The target is a DUF4145 domain-containing protein from Microbacteriaceae.

Target sequence: MARTVVEAAAKANGITSGNLVTKIDKMKDAGLIRAVLADAAHEVRHLGNDMAHGDLDDLPDSDDVQDVLELMKQILNEVFQSPAIAARLKNRRMG

Starting minibinder sequence: SEEVRRLLRTIHGILADFYDALSERVAQYKALPASEENRAAIRTLESLMALTKDIMRTIENILAQ

Modelled complex:
């Protein structure tokens, strides 16, 4: 889930090559996401790697799931929603 | 782009499946004897469902642009 959100966000801004680490850092360096959000994405990336080595049968990791979902929401908002809202506000002032 | 929109639709589908899985898990807990542990589990699962729906709505708004 979160990897696919990062891939979509990066692709939307012309960042189409490199691994997940590189894409997160390029989006941060380009000002597309705040530095604190990039830091959070790296922490979730590490959590996902740990989970890939073990099976998750129950919701003992519910706080981790919540953090991943919240990160996905924030990335989608920063990359897609906030620029669209700003453009609409700007267009209304000019028109 | 069309490829970005396809990825967003894919994410939306995965979230819909996740929402349904959470809903089934809630139903399982509701069938168990009432306890504070079971009620806390239900509250946690329902909070995850609400957040999942929020993300799905965000994607729908993006795709409507």
């Amino acid at each position: 889930m979160a990897r696919t959100v990062v891939e979509a966000a990066a692709k939307a801004n012309g960042i189409t090559s490199g691994n997940l680490v590189t894409k997160i850092d390029k989006m941060k360096d380009a000002g597309l996401i705040r530095a604190v959000l990039a830091d959070a994405a790296h922490e979730v990336r590490h959590l996902g790697n740990d989970m890939a080595h073990g099976d998750l049968d129950d919701l003992p990791d519910s706080d981790d799931v919540q953090d991943v979902l919240e990160l996905m929401k924030q990335i989608l908002n920063e990359v897609f929603q906030s620029p669209a809202i700003a453009a609409r506000l700007k267009n209304r002032r000019m028109g | 782009s069309e490829e970005v929109r396809r990825l967003l639709r894919t994410i939306h589908g995965i979230l819909a499946d996740f929402y349904d899985a959470l809903s089934e898990r809630v139903a399982q807990y509701k069938a168990l004897p009432a306890s504070e542990e079971n009620r806390a589990a239900i509250r946690t699962l329902e909070s995850l469902m609400a957040l999942t729906k929020d993300i799905m709505r965000t994607i729908e708004n993006i795709l409507a642009q």

Every structure and every effect on binding described here is computed rather than measured.

What happens if we change the binder's leucine 48 to valine? Leu48 sits in the second helix and rests against the target's Val65 and Gln66. The variant is a poorer predicted binder than the starting design, which remains the current lead. It has no reliable placement on the target, so we cannot read new contacts. Valine is shorter and less comfortable in a helix, and it may fail to reach the surface that leucine covers.

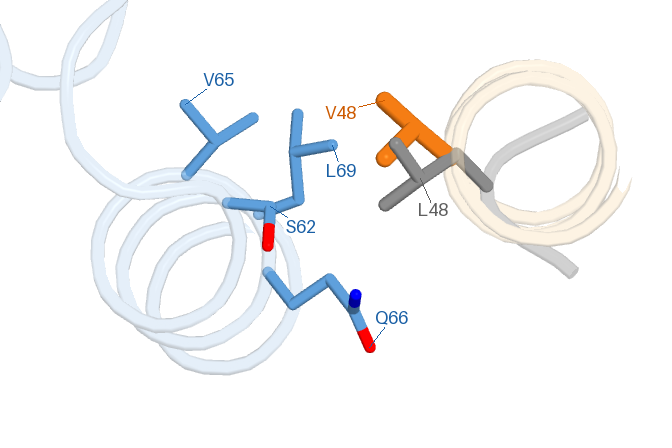
Leucine 48 to valine is shown near the target's Ser62, Val65, Gln66 and Leu69, with the old side chain gray, the new one orange and target residues blue. Here and below, any dashes link polar atoms that lie close in one sampled model; the text counts only contacts that most of the models share.

What about leucine 48 to serine, together with phenylalanine 18 to valine? Phe18, in the binder's first helix, shares the target's Val65 with Leu48. Predicted binding is reduced, and neither mutation is kept. Again the binding geometry is uncertain. Shrinking both side chains probably strips nonpolar cover from one patch, though we cannot divide the blame.

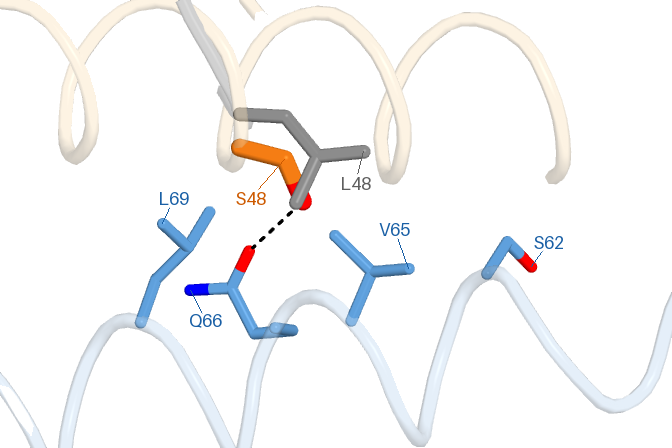
Leucine 48 to serine is shown beside the target's Ser62, Val65, Gln66 and Leu69.

How does the binder respond to arginine 25 to lysine with glutamine 65 to leucine? Arg25, in the first helix, has no lasting partner in this pose, while Gln65, at the chain's end, hydrogen-bonds to the target's Gln81. Predicted binding is essentially unchanged, and the current lead stays. Lys25 finds no partner either, and Leu65 lies against the target's Ala84, perhaps trading one modest contact for another.

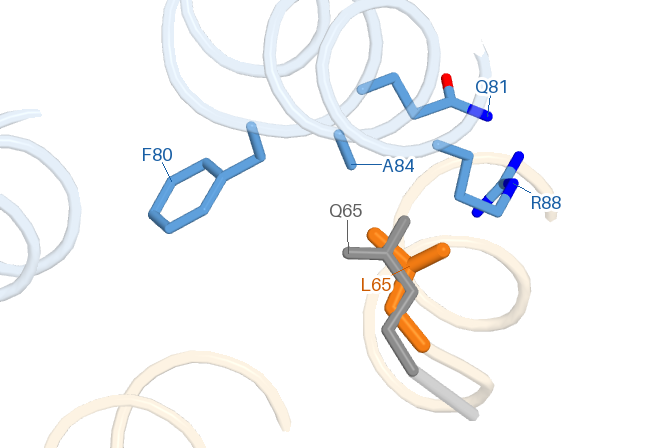
Glutamine 65 to leucine is shown with the target's Phe80, Gln81, Ala84 and Arg88.

Suppose we change valine 4 to isoleucine and leucine 7 to tyrosine? Both lie early in the binder's first helix, where Val4 touches the target's Lys11, Ala12 and Phe80, and Leu7 touches its Ala8 and Lys11. This variant is expected to be a weaker binder and is set aside. No dependable pose emerges. Two larger side chains might crowd this end of the interface, but either could be responsible alone.

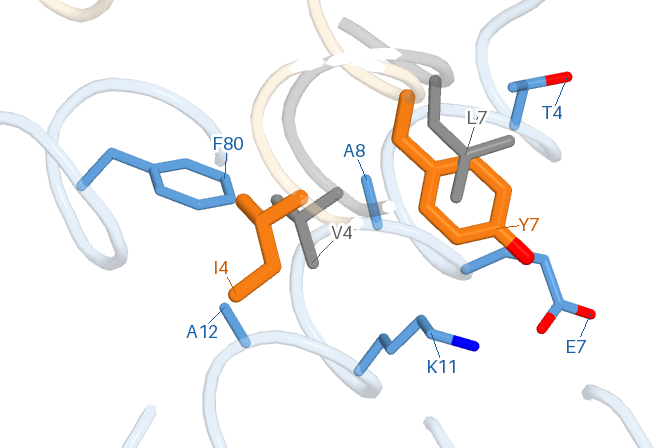
Valine 4 to isoleucine and leucine 7 to tyrosine are shown among target residues including Ala8, Lys11, Ala12 and Phe80.

What follows from leucine 8 to alanine plus leucine 15 to lysine? In the binder's first helix, Leu8 only grazes the target's Ala8 and Leu76, and Leu15 leans on its Met1. The result is a poorer predicted binder, so both leucines stay. The modelling cannot settle where this variant sits. Lysine may bring a charge into nonpolar surroundings, and alanine may remove some support from the binder's own fold.

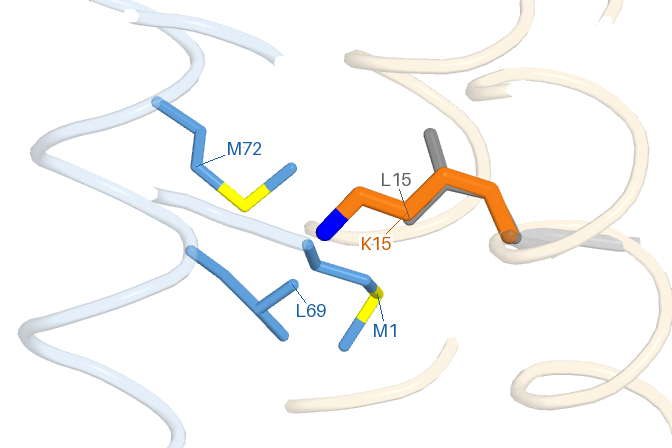
Leucine 15 to lysine is laid onto the earlier design's pose, near the target's Met1, Leu69 and Met72.

Does it matter if we change isoleucine 59 to leucine? This residue in the binder's second helix meets the target's Leu76. Predicted binding stays about level, and Ile59 is retained. Leucine reaches the same partner, which suggests that this contact accepts either branching pattern in a hydrophobic side chain of this size.

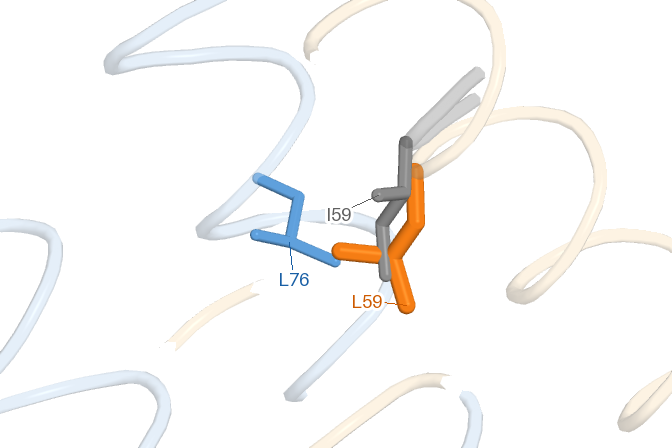
Isoleucine 59 to leucine is shown next to the target's Leu76.

What would you expect from aspartate 20 to phenylalanine? Asp20 is in the binder's first helix and makes no consistent contact with the target. This round leaves predicted binding much as it was, and the mutation is not adopted. The ring finds no steady partner either, and a hydrophobic group presumably offers little when there is nothing to bury it against.

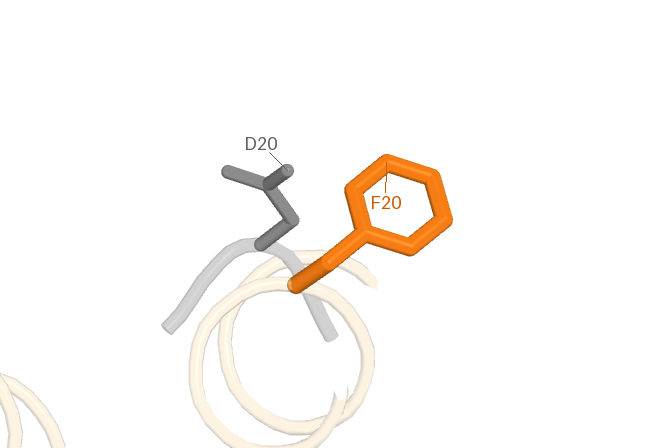
Aspartate 20 to phenylalanine is shown with no target residue close enough to draw.

And if we combine isoleucine 14 to alanine with lysine 30 to arginine? Both are in the binder's first helix, where Ile14 touches the target's Met1 and Lys30 has no regular partner. Predicted binding is improved, and this double mutant becomes the current lead. Ala14 still touches Met1, Arg30 stays unengaged, and the binder's Leu7 picks up the target's Thr4. A smaller residue at 14 may let the helix settle closer, and alanine favors helices, but neither mutation is tested alone.

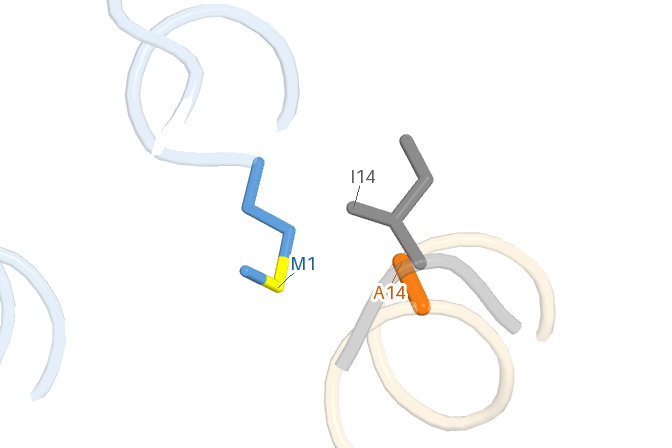
Isoleucine 14 to alanine is shown beside the target's Met1.

Where do valine 4 to glutamine and isoleucine 55 to glutamate take us? The binder's Val4 contacts the target's Lys11, Ala12 and Phe80, while Ile55, in the second helix, lies against the target's Leu69 and Lys73. The variant is expected to be a much weaker binder and is dropped. It yields no trustworthy pose. Glutamate might seem a match for Lys73, but lysine also has a long nonpolar stem, and the likely cost is putting polar groups at two hydrophobic contacts.

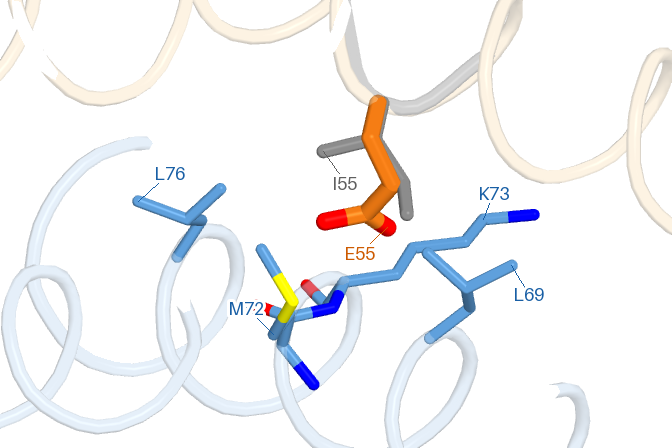
Isoleucine 55 to glutamate is laid onto the earlier design's pose, among the target's Leu69, Met72, Lys73 and Leu76.

What does leucine 7 to alanine do by itself? In the current lead, Leu7 rests on the target's Thr4 and Ala8. Predicted binding is reduced, so leucine stays. Ala7 loses Thr4 and only brushes Ala8, suggesting that a methyl group is too short to fill this space.

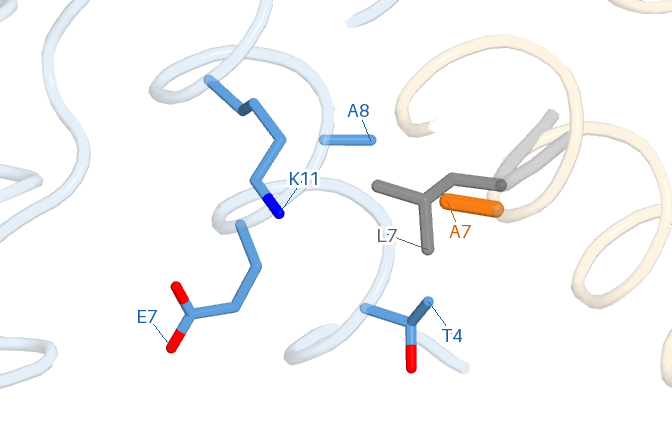
Leucine 7 to alanine is shown with the target's Thr4, Glu7, Ala8 and Lys11.

How about leucine 7 to arginine, paired with isoleucine 55 to leucine? The binder's Leu7 covers the target's Thr4 and Ala8, and Ile55 covers the target's Leu69 and Lys73. This is a far poorer predicted binder, and the current lead stands. Its position on the target is unresolved. A charge at 7 could disrupt nonpolar packing, and position 55 could be sensitive to shape, but this round cannot separate the two.

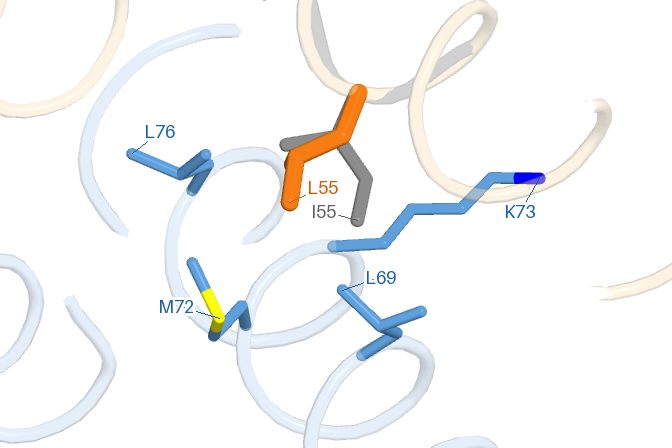
Isoleucine 55 to leucine is laid onto the earlier design's pose, near the target's Leu69, Met72, Lys73 and Leu76.

What if we change leucine 48 to tryptophan? The binder's Leu48 still lies against the target's Val65 and Gln66. The variant is expected to be a stronger binder and becomes the current lead. Trp48 spreads over the target's Pro60, Ser62 and Val65, and the pose shifts. The binder's Glu3 gains a salt bridge to the target's Arg34, which Leu7 now touches too. Meanwhile, Val4 leaves the target's Lys11 and Ala12, and Leu7 leaves its Thr4. A broad ring probably covers this patch more fully, which fits the losses seen in variants with valine or serine here.

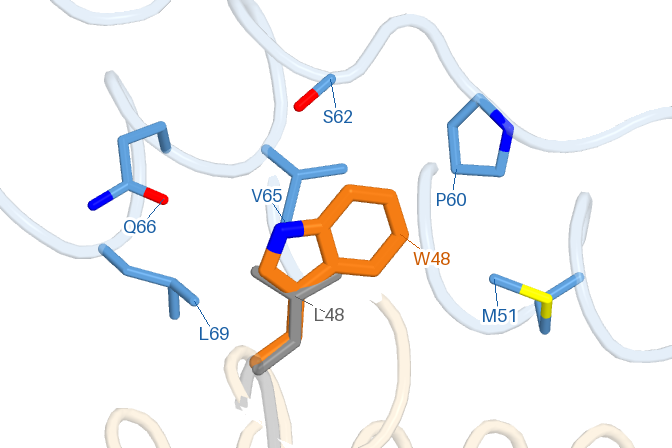
Leucine 48 to tryptophan is shown with the old binder laid onto the new pose, near target residues including Pro60, Ser62, Val65 and Gln66.

What comes of changing valine 4 to leucine? In the shifted pose, the binder's Val4 touches the target's Phe80. We get a better predicted binder, and it takes over as the current lead. Leu4 keeps the same partner, while the binder's Ala14 loses contact with the target's Val44. These contacts do not explain the gain, though leucine's longer reach or greater preference for helices could contribute.

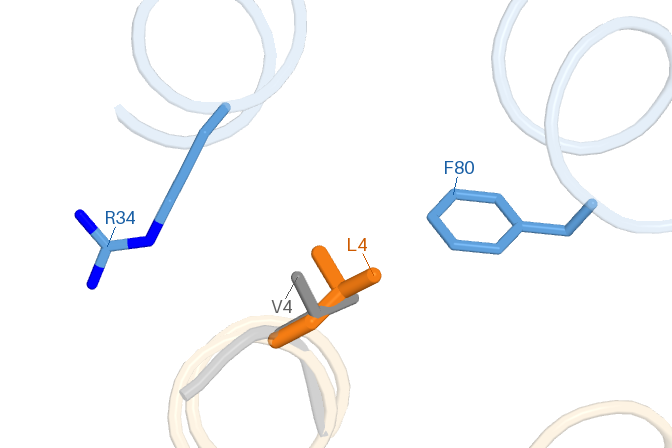
Valine 4 to leucine is shown with the target's Arg34 and Phe80.

How does arginine 25 to isoleucine fare? The binder's Arg25 now hydrogen-bonds to the target backbone at Met51, Asp55 and Leu56, and lies along the target's Met51, Leu56 and Leu59. Predicted binding is reduced, and arginine is kept. Ile25 still touches Met51 and Leu59, but its side chain cannot form hydrogen bonds. The binder's Tyr29 loses its bond to the target's Leu56, Leu32 loses contact with that residue, and Trp48 leaves the target's Pro60. New contacts from Phe18 to the target's Leu69 and from Trp48 to its Gln66 apparently do not compensate. Arginine seems to secure this target loop, a role it lacks in the earlier pose where lysine is tolerated.

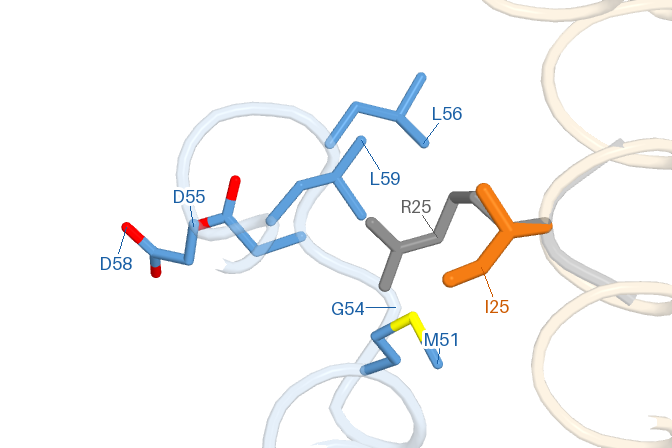
Arginine 25 to isoleucine is shown among target residues including Met51, Asp55, Leu56 and Leu59.

What is the effect of aspartate 54 to tryptophan? Asp54, in the binder's second helix, forms a salt bridge with the target's Lys73. Predicted binding hardly moves, and Asp54 stays. Trp54 lies against Lys73, and the binder's Leu7 gains contact with the target's Leu37. The added packing may roughly repay the lost charge pair.

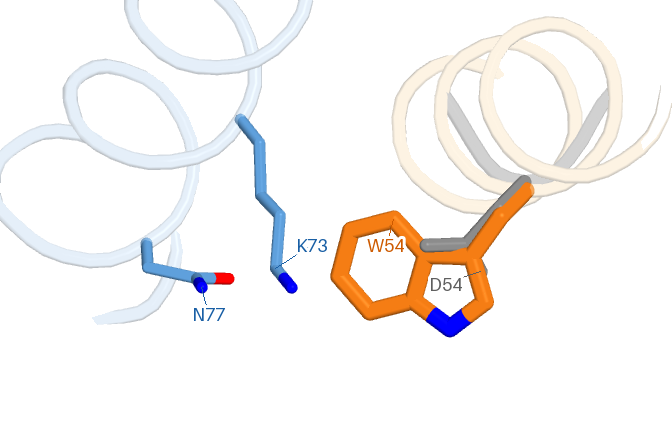
Aspartate 54 to tryptophan is shown beside the target's Lys73 and Asn77.

What about reversing a charge, with glutamate 37 to lysine? Glu37 sits in the binder's second helix without a stable partner on the target. Predicted binding is about the same, so the current lead holds. Lys37 does form a salt bridge with the target's Asp57, but such a pair may add little if water competes for both charges.

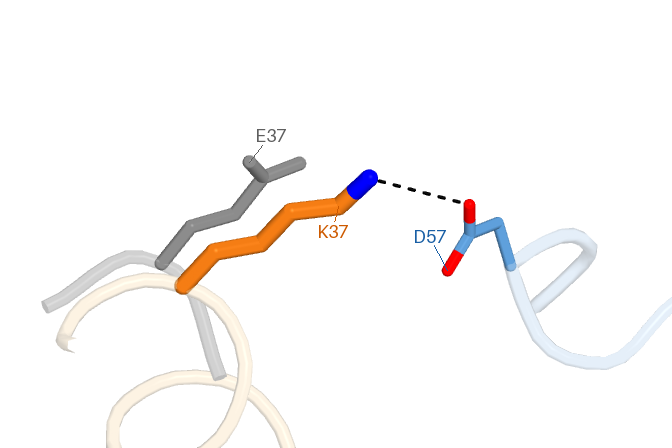
Glutamate 37 to lysine is shown with the target's Asp57.

The best design overall carries valine 4 to leucine, isoleucine 14 to alanine, lysine 30 to arginine and leucine 48 to tryptophan. It is a far better predicted binder than the start, and its interface is modelled with confidence.

Final sequence: SEELRRLLRTIHGALADFYDALSERVAQYRALPASEENRAAIRTLESWMALTKDIMRTIENILAQ

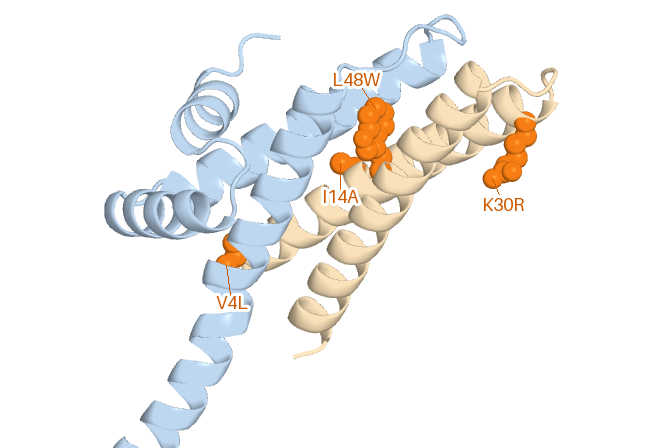
The whole final complex is shown with the target pale blue, the binder pale orange and the side chains that differ from the start as orange spheres.

So what does this target want from a binder? The predictions favor a hydrophobic face spanning two helices. On the first, Leu4 meets the target's Phe80, and Leu7 meets its Arg34 and Ala38. The binder's Ile11, Leu15 and Phe18 cover a target surface that includes Leu37, Val44, Leu47 and Met72. On the second, a large aromatic residue at 48 suits the target's Pro60, Ser62 and Val65, while the binder's Leu51, Ile55, Ile59 and Ile62 follow the target helix from Leu69 to Phe80. Alanine at binder position 14 may help, though it arrives together with Arg30.

Among polar contacts, the predictions most clearly favor arginine at binder position 25, bonding to the backbone in and beside the target's loop, with Tyr29 alongside. The binder's Glu3, Asp17 and Asp54 pair with the target's Arg34, Arg45 and Lys73, respectively, although tryptophan does about as well at 54. The predictions argue against shortening binder residue 7 or 48 and against removing the hydrogen bonds at 25. Less directly, since the evidence comes from paired mutations, they discourage polar or charged side chains at 4, 7, 15 and 55.